# Fitting a minibinder to a DinB family protein

The target is a DinB family protein from Actinomycetes, possibly a single domain of it: MPTIAWLTWHIGWWWSVATDHAEGRPARQRTEVGWPGEGATVGWLRDLRAGWLAYLDRLTDADLDAAASFPWPADSGHPVAHLLGWVNAELMKNAAEIGQLRLLRAAQAP

The starting design is a 74-residue minibinder: RRRRILAHAKNLKSFLKFLLEEIFENLDKILNGSDDDDAEGFFEDIEEIFEDLIEAFDDDDDFIEFFFEFFRDA

Co-folded model of the target and the binder:
Amino acid sequence: MPTIAWLTWHIGWWWSVATDHAEGRPARQRTEVGWPGEGATVGWLRDLRAGWLAYLDRLTDADLDAAASFPWPADSGHPVAHLLGWVNAELMKNAAEIGQLRLLRAAQAP
Amino acid sequence: RRRRILAHAKNLKSFLKFLLEEIFENLDKILNGSDDDDAEGFFEDIEEIFEDLIEAFDDDDDFIEFFFEFFRDA
């Protein structure tokens, strides 16, 4: 079962690697995305979000139809629009999982 | 609820950016431990965002199929 620490790391991983691919950089490996600890997590995610949003701001409507090379191979037929939607889907799933874990812990109060 | 910009259709990027910001705002609240009384509001907001994301790709059967498989297993 994923922990809140893992879920927040996973959100950060998505933005880190998706931005690397989107900007043509060599993508970071999983071991290169370090979780900064509970107290630093929100700030870290906010910084990664800002980088991803900056990429979105540079896209044109035509760019959304271009072939995406991540998370699918470039010849898969998936456009950049699918990458954008999928980053949202992953974020939304992990956010809901964090909320469920918070509810579960509240129900188990000491 | 908030008026969605999906009805305008020609700004998919702006709509996805809006949804991402809404998801993170809700996440920020829950991570900071801000308010157990707001848990139902959190899930209501998440459900709305889920519906909005589906609407953003309403005519895209490949994305929608992939999306439902992803959330069905969750």

The site is mostly helical. The binder's second helix lies against target Trp15, Arg46, Arg49 and Leu91, its third follows the target from Ala81 to Leu103, and its fourth covers target Trp86 and Lys93. All structures and outcomes here are computed, and none has been measured. Each step is compared with the parent, the best design up to that point.

## The opening loop and the central helices

Is Ala9Phe worth prioritizing? Not particularly; predicted binding is about unchanged. Neither side chain makes lasting contact from this binder loop, so the ring probably has nothing to bury itself against. Ala9 stays.

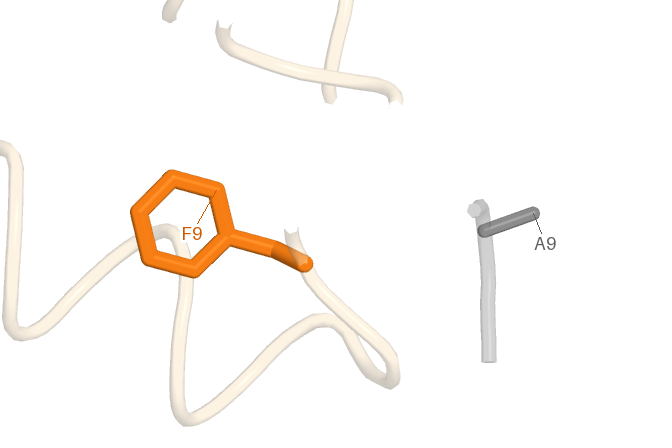
Ala9Phe, with the old binder overlaid on the new pose, the old side chain gray and the new orange; target residues, blue elsewhere, are too distant to appear. The close-ups each come from a single predicted structure, whose polar contacts are dashed; the text counts only contacts that most of the models share.

How does Ile23Thr + Asp28Glu + Ala39Ile alter recognition of the target? Modelled recognition improves, and this becomes the parent. Thr23 keeps isoleucine's contacts with target Leu91 and Met92. The longer Glu28 retains the salt bridge to target Arg46 and also reaches Val42, while Ile39 only grazes the region around target Leu103, which alanine touched. Glutamate's reach may help, but no replacement is tested alone.

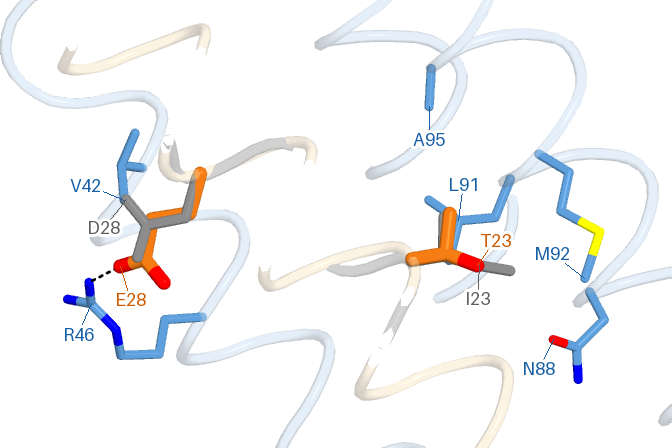
Ile23Thr and Asp28Glu with target Val42, Arg46, Leu91 and Met92.

Is Ser34Pro + Phe42Ala + Phe50Pro enhancing, neutral or detrimental? Neutral, by prediction, so the parent stands. Pro34 loses a hydrogen bond to target Arg102, Ala42 gives up the ring's contacts with target Ala95 and Gly99, and Pro50 still meets target Met92. Binder Ile30, Leu31 and Ile39 gain contacts nearby, perhaps compensating.

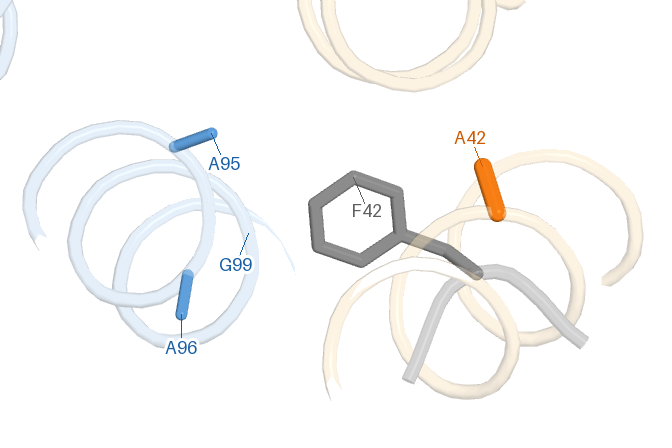
Phe42Ala with target Ala95, Ala96 and Gly99.

Should we prioritize Leu27Glu + Leu53Ser + Phe71Gly? No; predicted binding falls sharply, and we keep the parent. There, binder Leu27 rests on target Ala95 and Ile98, binder Leu53 on Asn88, Ala89 and Met92, and binder Phe71 on Lys93. The variant has no reliable pose, so we can only infer that removing this much hydrophobic surface, while putting a charge beside nonpolar residues, is costly.

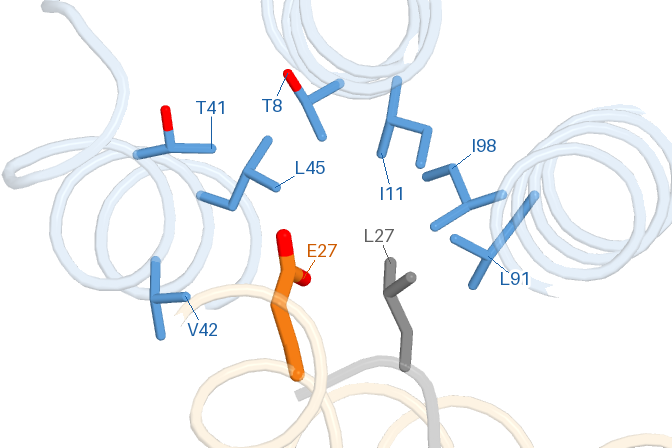
Leu27Glu overlaid on the parent's pose, near target Val42, Leu45, Leu91 and Ile98.

## Around target Trp86 and the flanks of the site

What does Phe70Leu do to recognition? Predicted recognition barely changes, and the replacement is not kept. In the fourth helix, leucine holds the ring's contacts with target Trp86 and Glu90 and adds Ala89 and Lys93, while binder Phe66 and Phe67 each lose contact with a target tryptophan. An aromatic ring seems unnecessary at 70.

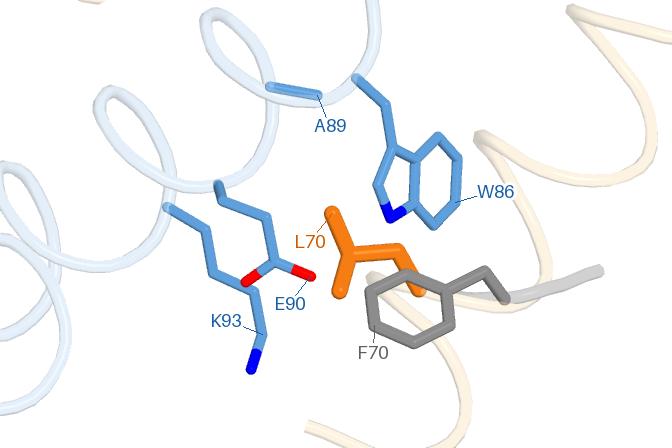
Phe70Leu with target Trp86, Ala89, Glu90 and Lys93.

How would you classify Asp62Leu? Its computed effect on affinity is neutral, so Asp62 remains. Aspartate only brushes target His82, whereas leucine lies against Gly77, His78 and His82. Extra contact evidently need not bring a gain.

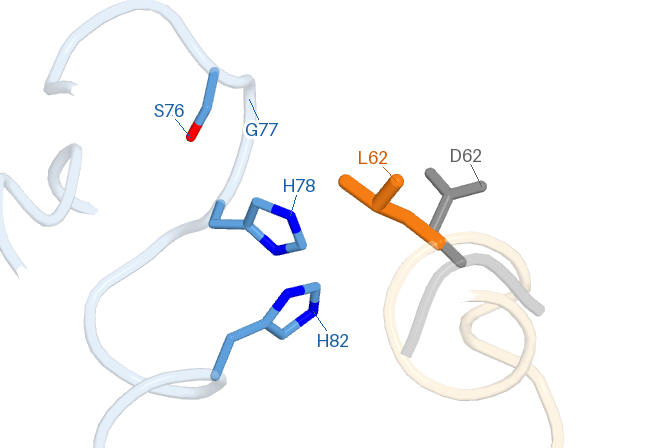
Asp62Leu with target Gly77, His78 and His82.

Does Lys13Leu + Phe24Asp + Phe71Trp deserve priority? No; binding is predicted to drop steeply, and the parent stays. Binder Lys13 had hydrogen-bonded to the backbone of target Leu56 and Leu59, which a leucine side chain cannot do. Binder Phe24 had nestled among target Trp15, Leu45, Arg46 and Arg49, a surface aspartate would cover poorly, and Phe71 had touched target Lys93. With no trustworthy pose for the variant, these explanations remain inferences.

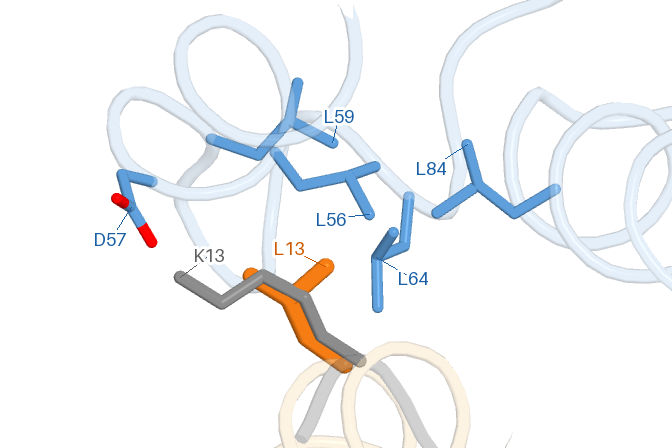
Lys13Leu with target Leu56, Asp57 and Leu59.

How does Phe43Val alter recognition? Modelled recognition improves, and we have a new parent. In the third helix, the ring spanned target Ala96, Gly99 and Gln100; valine touches only Gly99. Binder Ile30 now reaches that glycine and Ile39 settles against target Arg102 and Leu103, although binder Phe42 loses its contacts. Glycine offers no side chain, so a smaller partner plausibly lets the helices sit closer.

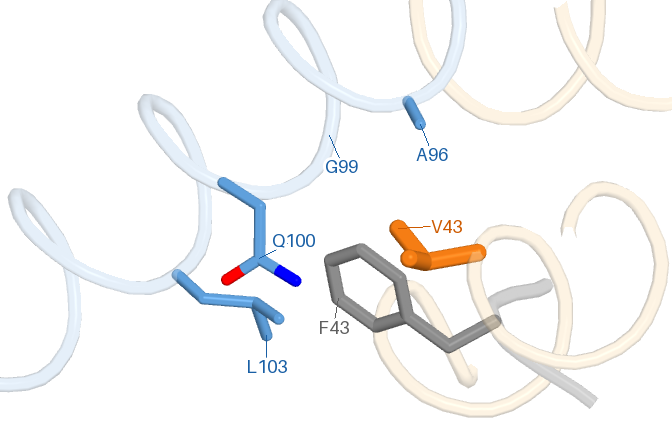
Phe43Val with target Ala96, Gly99, Gln100 and Leu103.

## The faces around target Trp15 and Met92

Is Leu20Phe + Phe24Trp + Phe57Tyr enhancing, neutral or detrimental? It is predicted to be neutral and is set aside. Phe20 extends leucine's reach from target Trp15 and Arg49 to Trp52, Leu53 and Leu91. Trp24 keeps the old ring's partners except target Arg46, and Tyr57 adds hydrogen bonds to the backbone of target Ala81 and Gly85. Larger aromatics seem to fit without a net benefit.

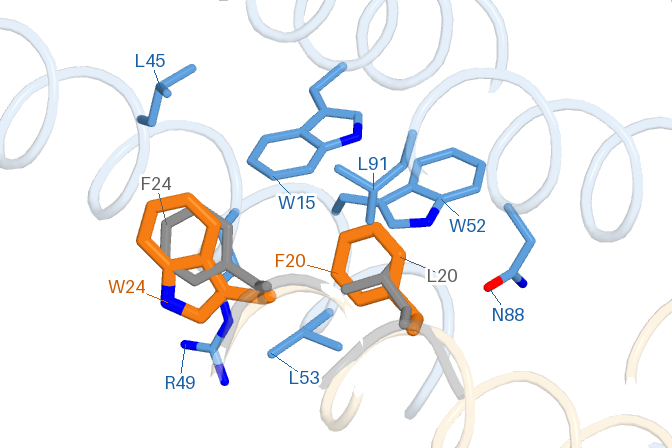
Leu20Phe and Phe24Trp with target Trp15, Leu45, Arg49, Trp52 and Leu91.

Is there reason to prioritize Lys17Asn + Phe66Leu + Phe71Met? None in particular; predicted binding holds level, and the parent is retained. Asn17 forfeits the salt bridge to target Asp57, and Met71 loses contact with target Lys93. Leu66 sits against target Trp72, His78 and Trp86, a patch phenylalanine only skimmed. Gains and losses may cancel.

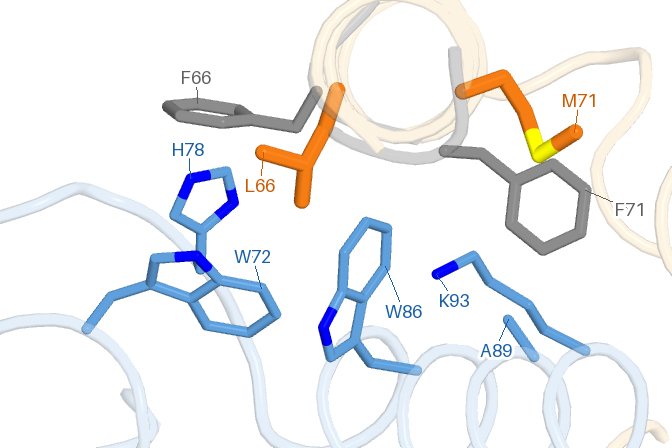
Phe66Leu and Phe71Met with target Trp72, His78, Trp86 and Lys93.

What happens to recognition with Thr23Trp + Ser34Gln + Phe71Ile? Predicted recognition worsens, so none is kept. Trp23 adds target Trp15 and a hydrogen bond to Asn88 to threonine's contacts, but binder Ile30 comes away from target Ile98 and Gly99. Gln34 and Ile71 lose touch with target Arg102 and Lys93, respectively. Since the previous step tolerated losing the contact at 71, the bulky tryptophan is a suspect, though an unproven one.

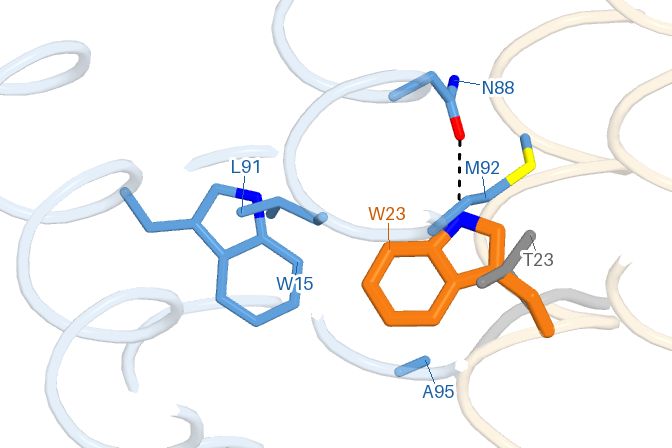
Thr23Trp with target Trp15, Asn88, Leu91 and Met92.

How does Thr23Ile + Leu53Ala + Phe63Gln rate for affinity? Strongly detrimental in the model; the parent stands. Ile23 restores the starting residue and still meets target Leu91 and Met92. Binder Ala53, however, no longer reaches target Asn88, Ala89 or Met92, and Gln63 barely meets the target where phenylalanine covered His82, Gly85 and Trp86. Lost packing at these two positions is the likelier cause.

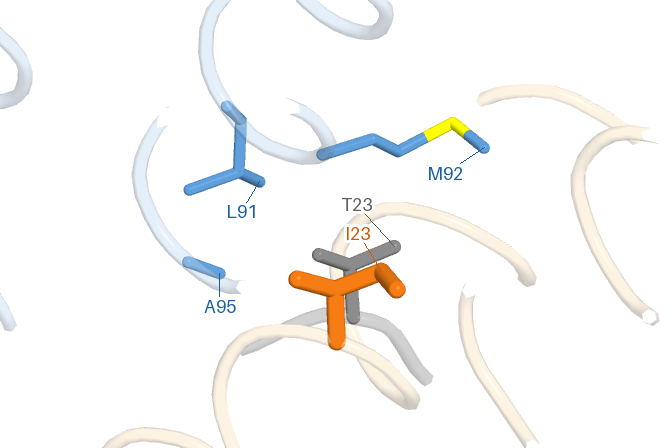
Thr23Ile with target Leu91, Met92 and Ala95.

## Along the target helix bearing Asn88

Should Leu16Gln + Asn32Gln + Phe50Ile be prioritized? Yes; predicted binding rises, and this becomes the parent. Gln16 preserves leucine's contact with target Leu84 and the backbone hydrogen bond with Asn88, and its amide adds another bond to that asparagine. Gln32 rests on target Val42, which Asn32 only brushed, and Ile50 takes over the ring's contact with target Met92. Pairing amides is chemically attractive, but the gain belongs to the set.

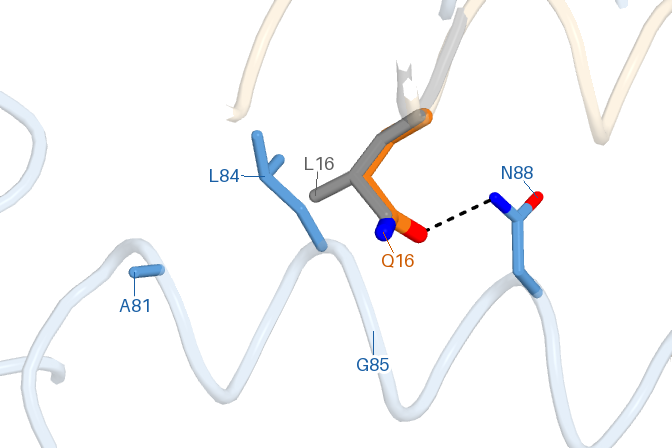
Leu16Gln with target Ala81, Leu84, Gly85 and Asn88.

How does Ile39Thr + Leu53Tyr + Phe63Leu alter recognition? Modelled recognition worsens greatly, and the parent remains. Thr39 loses target Arg102. Binder Tyr53 hydrogen-bonds to the backbone of target Gly85 but gives up Asn88 and Ala89. Leu63 retains only target His82, where the ring also reached Trp72, His78 and Trp86. The new bond apparently cannot repay the poorer fit.

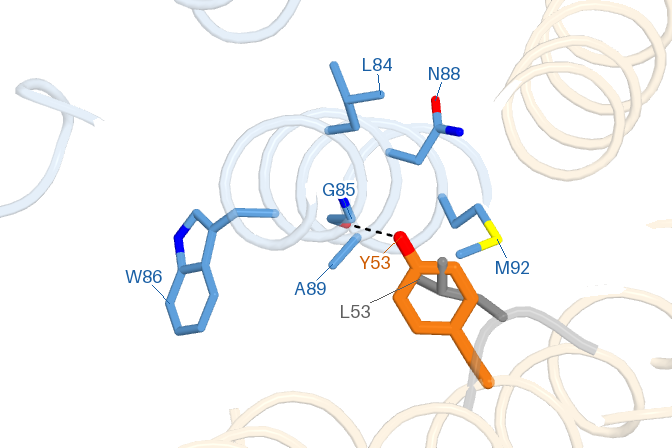
Leu53Tyr with target Gly85, Asn88, Ala89 and Met92.

Is Phe66Gln + Phe67Leu + Phe70Leu enhancing, neutral or detrimental? Enhancing, as computed, so all three are carried forward. Each still touches target Trp86, but Gln66 drops target His78 and Leu67 drops Gly85 and Ala89, while Leu70 keeps its ring's contacts. These losses do not explain the gain, though thinning a cluster of rings may ease crowding. Phe70Leu alone was neutral in an earlier parent, suggesting that its neighbours or the new background matter.

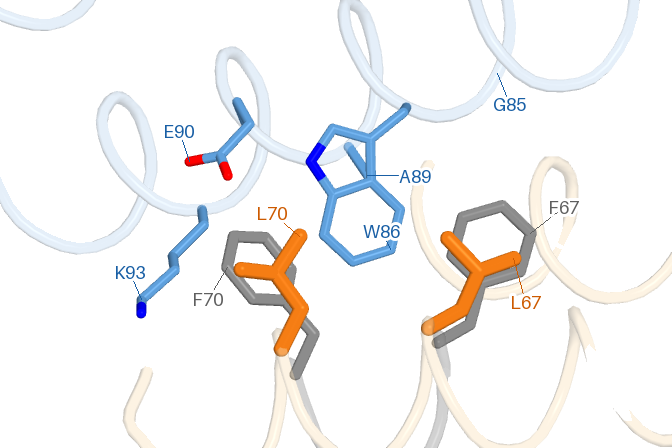
Phe70Leu and Phe67Leu with target Gly85, Trp86, Ala89, Glu90 and Lys93.

## The target's charged edges and Trp86

Would you prioritize Lys13Arg + Glu21Asp + Phe63Trp? No; expected binding falls heavily, and we keep the parent. Arg13 trades lysine's hydrogen bond to the backbone of target Asp57 for a salt bridge with Asp61. Asp21 pairs with target Arg49, where glutamate merely grazed target Leu53. Trp63 gains target Gly85 but loses Trp72 and Trp86, which may outweigh the new charge pairs.

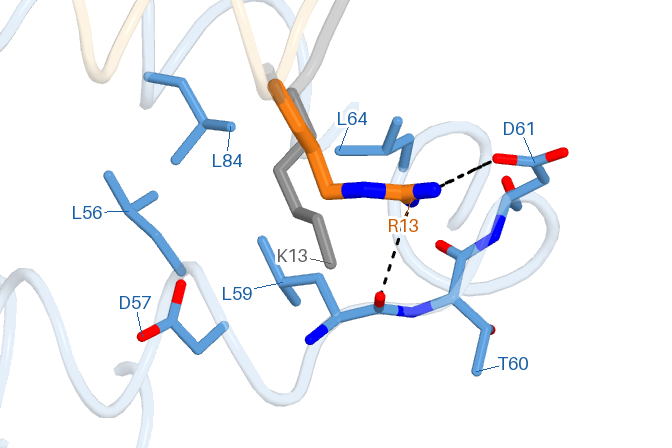
Lys13Arg with target Leu56, Asp57, Leu59 and Asp61.

How does Phe24Gly + Glu47Lys + Leu70Ile alter recognition? Predicted recognition worsens, so the parent stays. Gly24 offers only a backbone hydrogen bond to target Arg49 in place of the ring's packing around Trp15. Lys47, like glutamate, hardly meets target Gln100, and Ile70 keeps leucine's contacts. The missing ring is the most plausible cause.

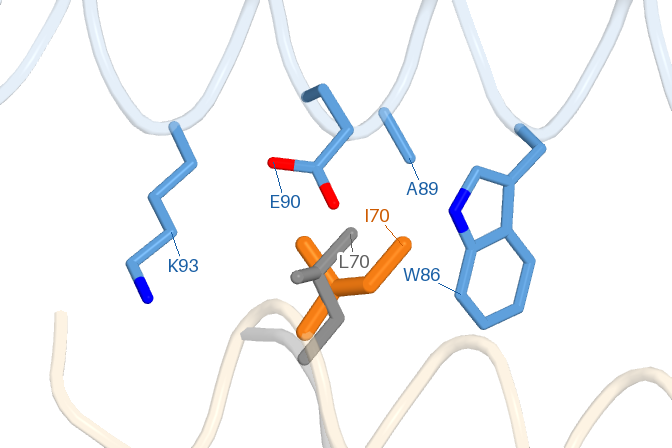
Leu70Ile with target Trp86, Ala89, Glu90 and Lys93.

## What the target wants

The best design carries Leu16Gln + Ile23Thr + Asp28Glu + Asn32Gln + Ala39Ile + Phe43Val + Phe50Ile + Phe66Gln + Phe67Leu + Phe70Leu. It is predicted to bind far better than the start, with a confidently modelled interface: RRRRILAHAKNLKSFQKFLLEETFENLEKILQGSDDDDIEGFVEDIEEIIEDLIEAFDDDDDFIEQLFELFRDA

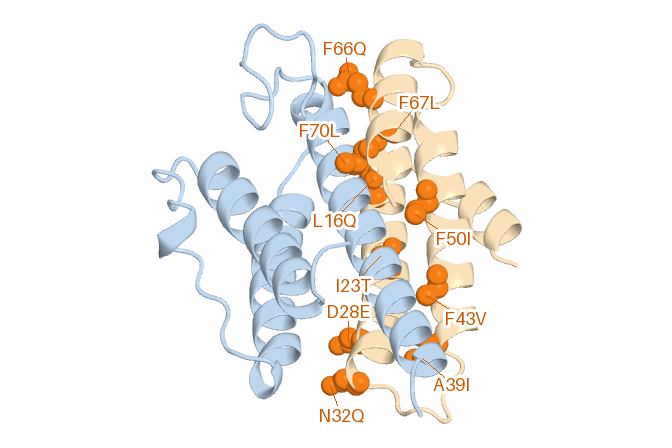
The final complex, target pale blue and binder pale orange, with orange spheres marking side chains that differ from the start.

The predictions favor an aromatic ring at binder position 24 beside target Trp15, leucine at binder 53 against Ala89 and Met92, and phenylalanine at binder 63 against His82 and Trp86. Every variant altering 53 or 63 fares far worse, although always alongside other replacements.

Around these anchors they favor modest side chains: valine at 43 facing target Gly99, threonine at 23 and isoleucine at 50 on target Met92, and leucines at 67 and 70 with glutamine at 66 around target Trp86. The favored polar pairings are binder Lys13 with the target backbone near Leu59, binder Gln16 with target Asn88, and binder Glu28 with target Arg46.

They argue against stripping the hydrophobic anchors, putting acids at binder 24 or 27, and enlarging 53 or 63. Added bulk, hydrogen bonds and salt bridges bring no dependable predicted gain, especially when existing packing is lost to make room.